# Fitting a nanobody to an ABM domain

How can one binder satisfy greasy side chains, charged side chains and exposed backbone at once? That is the problem posed by this site on an ABM domain-containing protein from Bacteroidota, where helices lie beside strands.

Target: MSTTAEIICVAAEWRTRPEHVDTICRLMREAATAVRAHEPGNLLYVAHQDPKDPAHFLFYEQYANQAALDAHVASAHYKELVAAQIVPLLTERNVTLYRLLA

Starting nanobody: EVQLVESGGGLVQPGGSLRLSCAASGFTVSTSIMAWFRQAPGKEREFVAESIRADLISYGASVVGRFTMSRDDSKNTVYLQMNSLRAEDTAVYYCAAFPSVSPTTALLYWGQGTLVTVSS

Predicted complex (target, then binder):
């Protein structure tokens, strides 16, 4: 079997209600810390807050391959922080996958 | 108009199986993020499963290995197959969606819920 790496890029765009902004910021920082500590297949995991709209956020992520992305969504920290706590507080959520071009 | 209609709830014995359905209208399931949550009486809402894509699915720790989420694009419907049911699975189960109805709008929508009771 070939083990050729294929980098998967993820843009996860989120919007929340104003009263949840501080909570989302804290959870996004915790998620970033956990990903860096526990996911060897994650190559990049960066949280962004829109300077014109504090309730609007972006995670930009890169994974070495599909198995690494699968491991991310199966991880305890994803389930406990993102799926269980962040997602129910969001009013909008878009997730777009890209291949690395340059 | 976005709508989510859950069905398939009911009374089942411990160890039994049940299949929940969530029929979607007003948007296309295959291009949307779909999820299941549940809420037992007196408890906070608990994450059960989410499908970011048909091939990218995550499960709550309490249900992994027992529950399977799937989609049927031809019926614009998602399912939750629940096996090896236990008393602690008793809850109202909610379908949730972030539909791709617009390039700039993927608002969170919830269904009305369907009750699952696991009891002898």
């Amino acid at each position: 079997m070939s083990t050729t790496a294929e980098i998967i890029c993820v843009a996860a765009e989120w919007r929340t209600r104003p009263e949840h902004v501080d909570t989302i910021c804290r959870l996004m920082r915790e998620a970033a810390t956990a990903v860096r500590a526990h996911e060897p297949g994650n190559l990049l995991y960066v949280a962004h807050q829109d300077p014109k709209d504090p309730a609007h956020f972006l995670f930009y992520e890169q994974y070495a391959n599909q198995a690494a992305l699968d491991a991310h969504v199966a991880s305890a920290h994803y389930k406990e922080l993102v799926a269980a706590q962040i997602v129910p507080l969001l009013t909008e959520r878009n997730v777009t996958l890209y291949r690395l071009l340059a | 108009e976005v709508q989510l209609v859950e069905s398939g709830g009911g009374l089942v014995q411990p160890g039994g199986s049940l299949r929940l359905s969530c029929a979607a209208s007003g948007f296309t399931v295959s291009t949307s993020i779909m999820a299941w949550f549940r809420q037992a009486p007196g408890k906070e809402r608990e994450f059960v499963a989410e499908s970011i894509r048909a091939d990218l699915i995550s499960y709550g720790a309490s249900v992994v290995g027992r529950f399977t989420m799937s989609r049927d694009d031809s019926k614009n419907t998602v399912y939750l197959q629940m096996n090896s049911l236990r008393a602690e699975d008793t809850a109202v189960y909610y379908c949730a969606a972030f539909p791709s109805v617009s390039p700039t709008t993927a608002l969170l929508y919830w269904g009305q819920g369907t009750l699952v009771t696991v009891s002898s």

All structures and binding outcomes here are computed, and none has been checked by experiment. Numbering runs sequentially along each chain. Each round alters the parent sequence, the best design so far. Swapped residues belong to the nanobody, and the residues they touch belong to the target.

## Round 1

Problem: In CDR1, Ile33 rests on target Arg93 and Val95. In CDR2, Leu56 contacts Leu69 and Val73, and Tyr59 hydrogen-bonds through its backbone to Lys79. What does Ile33→Arg + Leu56→His + Tyr59→Asp do?

Solution: It scores far below the parent, with no reliable docking. Two hydrophobic side chains turn polar, and Arg33 may repel target Arg93.

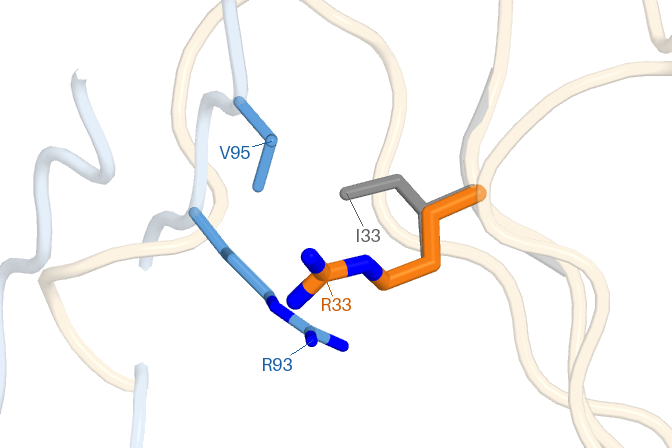
Ile33→Arg overlaid on the parent's pose near Arg93 and Val95, with the old side chain gray, the new orange and target residues blue. The close-ups each come from a single predicted structure, whose polar contacts are dashed; a bond that most other predictions lack is treated as absent in the text.

## Round 2

Problem: Phe98 in CDR3 lies against target Val87, Leu90, Glu92 and Arg93. How does Leu56→Val + Phe98→Met fare?

Solution: Predicted affinity decreases sharply, and the binding mode becomes uncertain. Valine may fall short of the helix, while flexible methionine may replace a broad ring poorly.

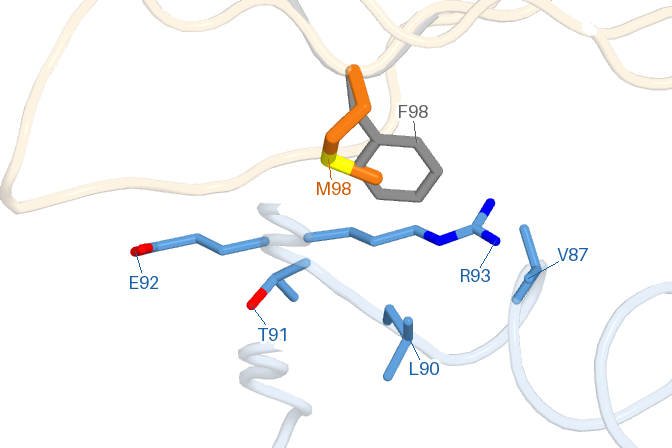
Phe98→Met overlaid on the parent's pose near Val87, Leu90, Glu92 and Arg93.

## Round 3

Problem: In CDR2, Ile57 grazes target Val73, while Ser58 hydrogen-bonds to Val73's backbone and touches Val73 and Tyr78. What about Ile57→Gly + Ser58→Lys?

Solution: The pair is predicted to be very damaging, and no trustworthy complex emerges. Lysine lacks serine's short hydroxyl, and glycine may loosen the loop.

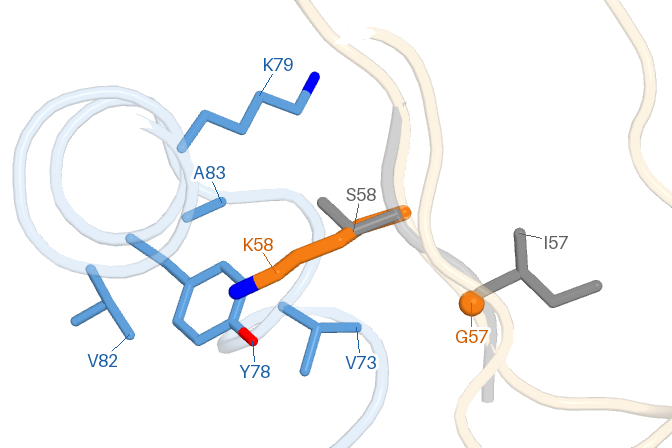
Ser58→Lys and Ile57→Gly overlaid on the parent's pose near Val73, Tyr78 and Lys79.

## Round 4

Problem: Ile33 meets a target strand, while Leu56 and Ile57 meet a helix. What follows from Ile33→Gln + Leu56→Phe + Ile57→Phe?

Solution: The variant is predicted to bind much more weakly, without a dependable pose. The rings may crowd the helix, or polar glutamine may suit Val95 poorly.

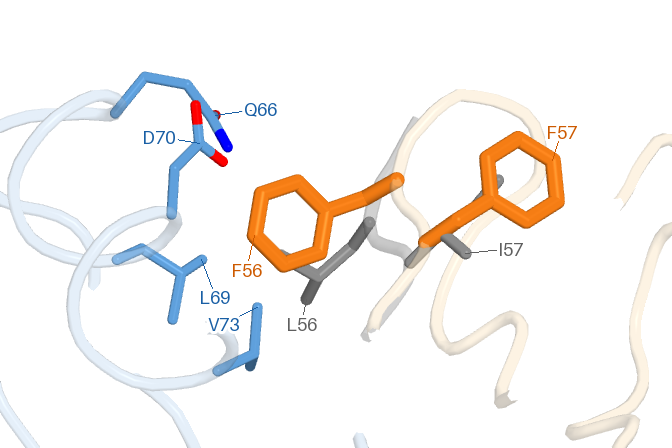
Leu56→Phe and Ile57→Phe overlaid on the parent's pose near Leu69, Asp70 and Val73.

## Round 5

Problem: Leu56 and Ser58 share target Val73, and Ala106 in CDR3 pairs backbone to backbone with Arg93. How does Leu56→Phe + Ser58→Pro + Ala106→Glu score?

Solution: Far below the parent, and its placement is unresolved. Proline removes a hydroxyl and constrains the backbone, though either other swap could also be responsible.

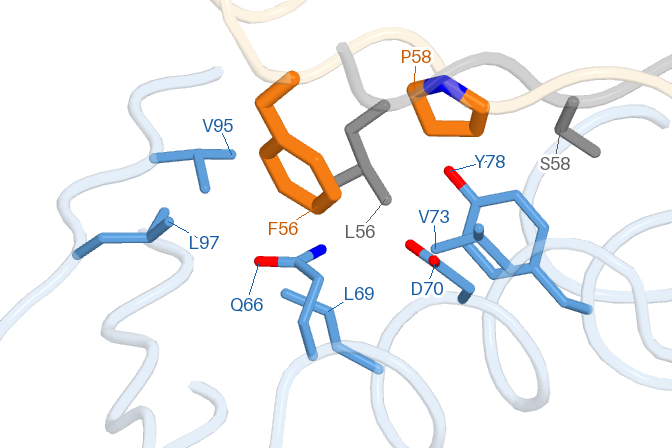
Leu56→Phe and Ser58→Pro beside Leu69, Val73 and Tyr78.

## Round 6

Problem: Ile52 in CDR2 touches target Val95, and Leu56 touches Leu69 and Val73. What happens with Ile52→Val + Leu56→Ile?

Solution: These swaps are predicted to be highly harmful, leaving no convincing pose. Both remain hydrophobic, so reach and branching probably matter.

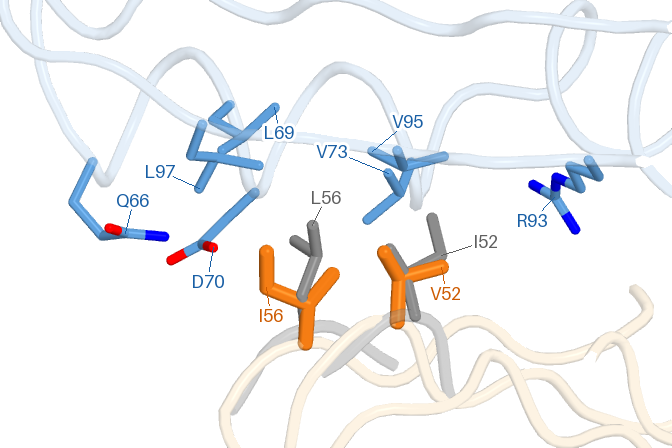
Leu56→Ile and Ile52→Val overlaid on the parent's pose near Leu69, Val73 and Val95.

## Round 7

Problem: Leu107 in CDR3 leans on target Glu92, and Leu56 on the helix. What does Leu56→Val + Leu107→Val do?

Solution: Predicted affinity decreases steeply, and docking is again unreliable. Shortening both side chains may loosen two separate contact patches.

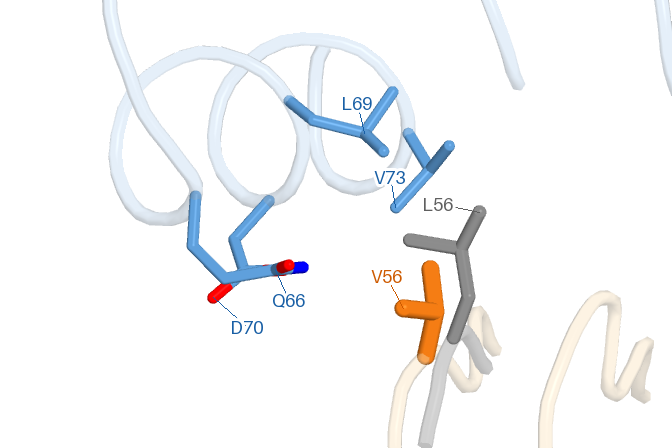
Leu56→Val beside Gln66, Leu69, Asp70 and Val73.

## Round 8

Problem: Glu50 in CDR2 touches and hydrogen-bonds to target Tyr78 and forms a salt bridge with Arg93. Asp55 brushes Asp70. How does Glu50→Leu + Asp55→Glu + Leu56→Tyr fare?

Solution: It scores far below the parent and finds no settled position. Leucine can make neither of Glu50's polar bonds, a plausible cost alongside the bulkier residue at 56.

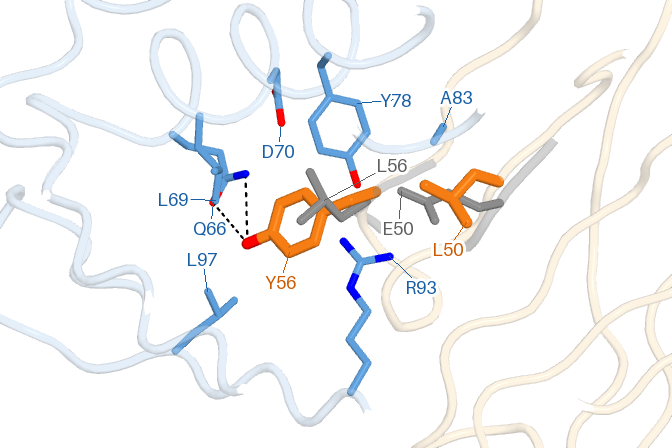
Leu56→Tyr and Glu50→Leu near Leu69, Tyr78 and Arg93.

## Round 9

Problem: Arg53 in CDR2 lies on target Leu97, and Thr105 in CDR3 skims Glu92. What about Arg53→Phe + Thr105→Ser?

Solution: The pair is predicted to be helpful and becomes the parent sequence. Phe53 covers Val95 as well as Leu97, while Ser105 still only skims Glu92. A ring probably suits this hydrophobic patch better than a charge, although neither swap is tested alone.

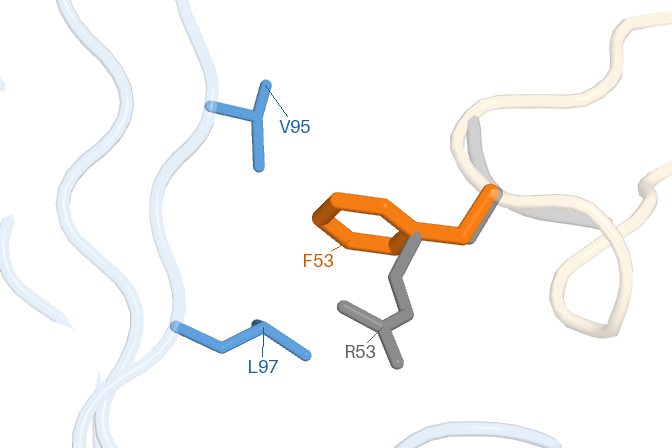
Arg53→Phe beside Val95 and Leu97.

## Round 10

Problem: Ile33 touches target Arg93 and Val95, and Ile52 shares Val95. What follows from Ile33→Leu + Ile52→Leu?

Solution: The variant is predicted to bind far more weakly. Leu33 keeps both partners, but Leu52 trades Val95 for Val73. Moving a branch point may spoil the fit against the strand.

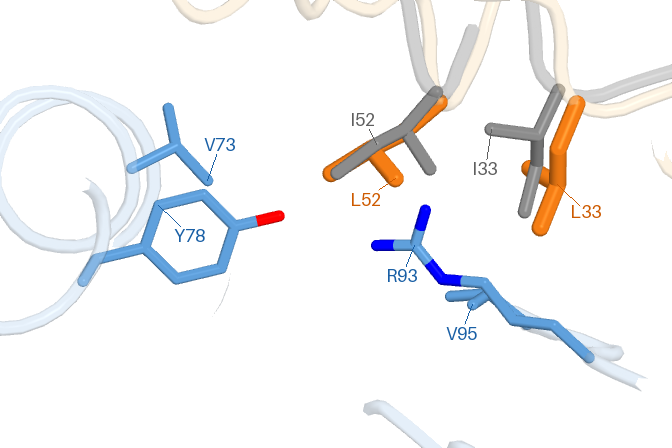
Ile52→Leu and Ile33→Leu near Val73, Arg93 and Val95.

## Round 11

Problem: Ile52 contacts target Val95, Asp55 brushes Asp70, and Tyr59's backbone bonds to Lys79. How does Ile52→Val + Asp55→Glu + Tyr59→Asn score?

Solution: Far below the parent. Val52 and Asn59 retain those contacts, and Glu55 has no lasting partner. Such small differences do not explain the drop.

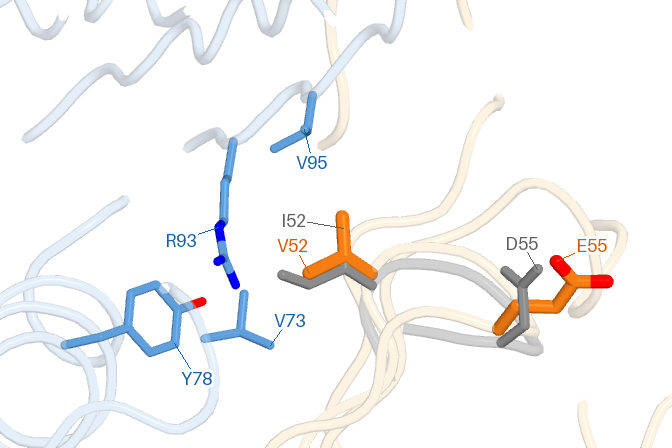
Ile52→Val and Asp55→Glu near Val73, Tyr78 and Val95.

## Round 12

Problem: Asp55 and Leu107 sit by target acids, Asp70 and Glu92 respectively. What does Asp55→Ser + Leu107→Arg do?

Solution: It is predicted to be severely damaging. Arg107 touches Glu92 without forming a salt bridge, Ser55 has no stable contact, and binder Ser58 loses Tyr78. A nearby opposite charge apparently does not guarantee a gain.

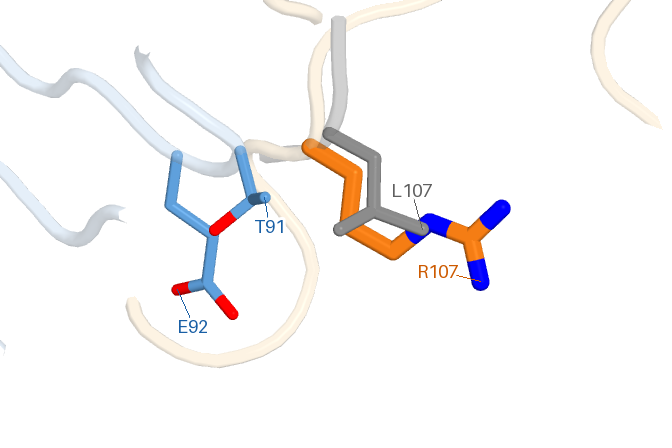
Leu107→Arg beside Thr91 and Glu92.

## Round 13

Problem: Ser58 bonds to the backbone of target Val73, and Ala106 to that of Arg93. What happens with Ser58→Leu + Ala106→Thr?

Solution: Predicted affinity decreases greatly, with no credible pose. Leucine gives up the hydroxyl, and branched threonine may disturb the strand pairing.

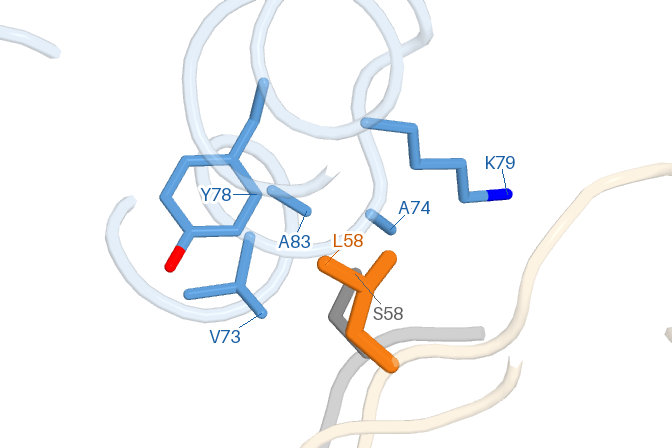
Ser58→Leu beside Val73, Tyr78 and Lys79.

## Round 14

Problem: Pro99, Ser100 and Pro103 in CDR3 make no sustained target contact. How does Pro99→Ala + Ser100→Arg + Pro103→Gly fare?

Solution: It scores far above the parent and replaces it. Arg100 hydrogen-bonds to target Asn94, while Ala99 and Gly103 remain without steady partners. Arginine's reach may help, as may freeing the loop of two prolines, but their shares cannot be separated.

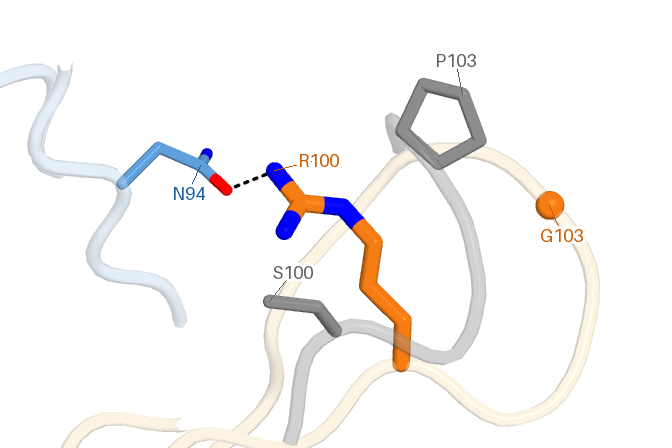
Ser100→Arg and Pro103→Gly near Asn94.

## Round 15

Problem: Leu56 still meets target Leu69 and Val73, and Leu107 meets Glu92. What about Leu56→Lys + Leu107→Asp?

Solution: The swaps are predicted to be very harmful. Lys56 forms a salt bridge with Asp70 but abandons both hydrophobic partners, and binder Phe53 picks up Leu69. Asp107 puts negative charge beside Glu92. Lost packing and repulsion probably outweigh the new bridge.

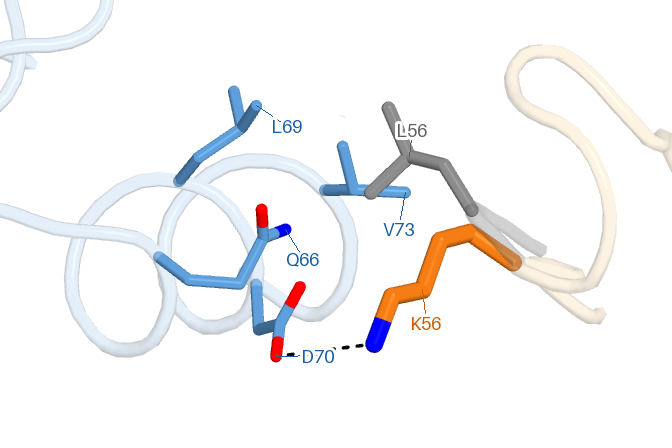
Leu56→Lys beside Leu69, Asp70 and Val73.

## Round 16

Problem: Ser58 now touches only target Val73, still bonding to its backbone, and Tyr59's backbone bonds to Lys79. What follows from Ser58→Asn + Tyr59→Ile?

Solution: The variant is predicted to bind much more weakly. Ile59 preserves its bond. Asn58 touches Val73, Tyr78 and Lys79 but lacks serine's hydrogen bond, which extra contact may be unable to replace.

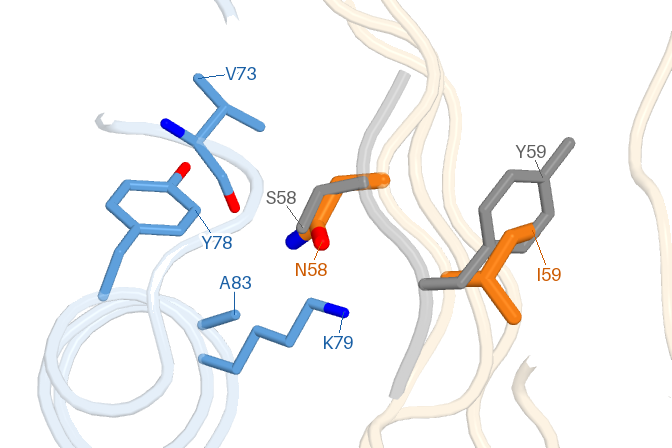
Ser58→Asn and Tyr59→Ile near Val73, Tyr78 and Lys79.

## Round 17

Problem: Leu56 rests on target Leu69 and Val73, and Ser58 bonds to Val73. How does Leu56→Ile + Ser58→Leu score?

Solution: Far below the parent. Ile56 trades Leu69 for Asp70, and Leu58 reaches Tyr78 but loses the hydrogen bond. Binder Phe53 gains Leu69 and Val73, yet Glu50's packing on Tyr78, Ile52's on Val95 and Tyr59's bond to Lys79 disappear. CDR2 seems to shift as a whole.

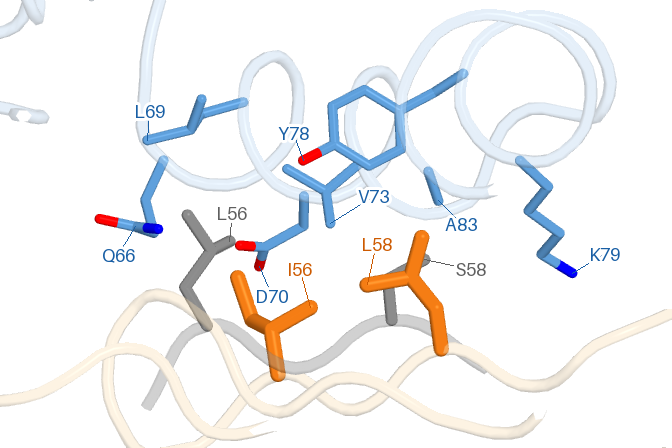
Ser58→Leu and Leu56→Ile near Leu69, Asp70, Val73 and Tyr78.

## Round 18

Problem: Asp55 now has no regular partner, Arg100 bonds to target Asn94, and Thr104 in CDR3 grazes Asn94. What does Asp55→Ser + Arg100→Lys + Thr104→Arg do?

Solution: Predicted affinity decreases. Ser55 brushes Asp70, Arg104 finds no steady partner, and Lys100 only grazes Asn94. The lost hydrogen bond suggests that arginine offers more here than charge alone.

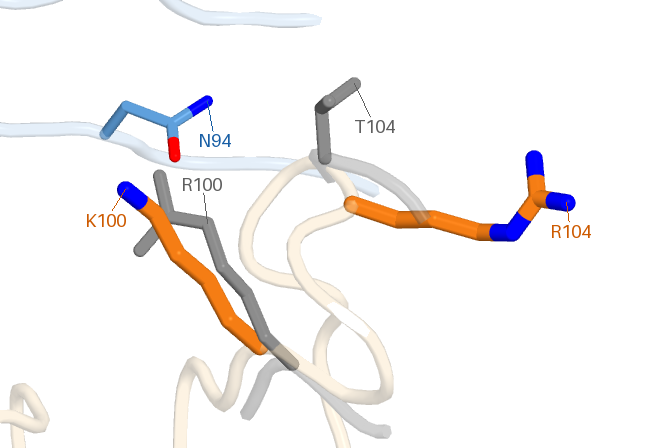
Arg100→Lys and Thr104→Arg near Asn94.

## What this target wants

The best design comes from round 14, carries Arg53→Phe + Pro99→Ala + Ser100→Arg + Pro103→Gly + Thr105→Ser, and scores far above the start.

Final nanobody: EVQLVESGGGLVQPGGSLRLSCAASGFTVSTSIMAWFRQAPGKEREFVAESIFADLISYGASVVGRFTMSRDDSKNTVYLQMNSLRAEDTAVYYCAAFARVSGTSALLYWGQGTLVTVSS

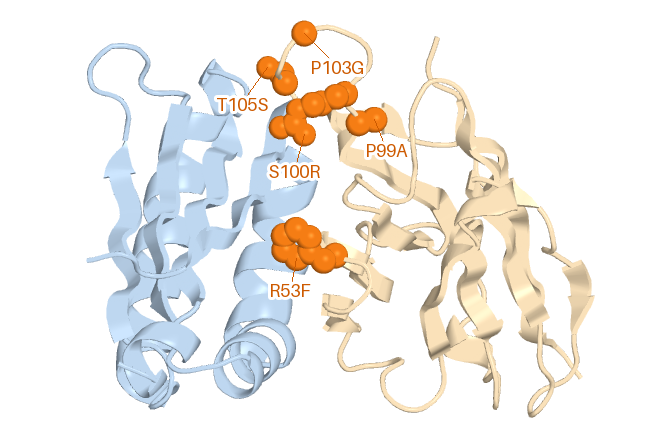
The final complex, with the target pale blue, the binder pale orange and side chains changed from the start as orange spheres.

The predictions favor closely fitted hydrophobic side chains: binder Ile33, Ile52 and Phe53 around target Val95, Leu56 on Leu69 and Val73, Phe98 on Val87 and Leu90, and Leu107 against Glu92. Framework Phe37 and Phe47, never varied, cover target Pro88 and Ala83/Ala84 respectively.

They also favor precise polar partners: acidic Glu50 for target Tyr78 and Arg93, small Ser58 for Val73's backbone, and long Arg100 for Asn94. In the final model, Ser105 hydrogen-bonds to Glu92. The backbones of binder Ala106 and Leu108 pair with the target strand at Arg93 and Thr91, and Tyr59's backbone bonds to Lys79.

Because swaps always come in groups, advice on single positions remains an inference. The predictions argue against replacing Leu56 or Ser58, reshaping the isoleucines at 33 and 52, removing Glu50's charge, or putting a charge at 107. They leave most room where a side chain is mismatched with its patch or makes little contact.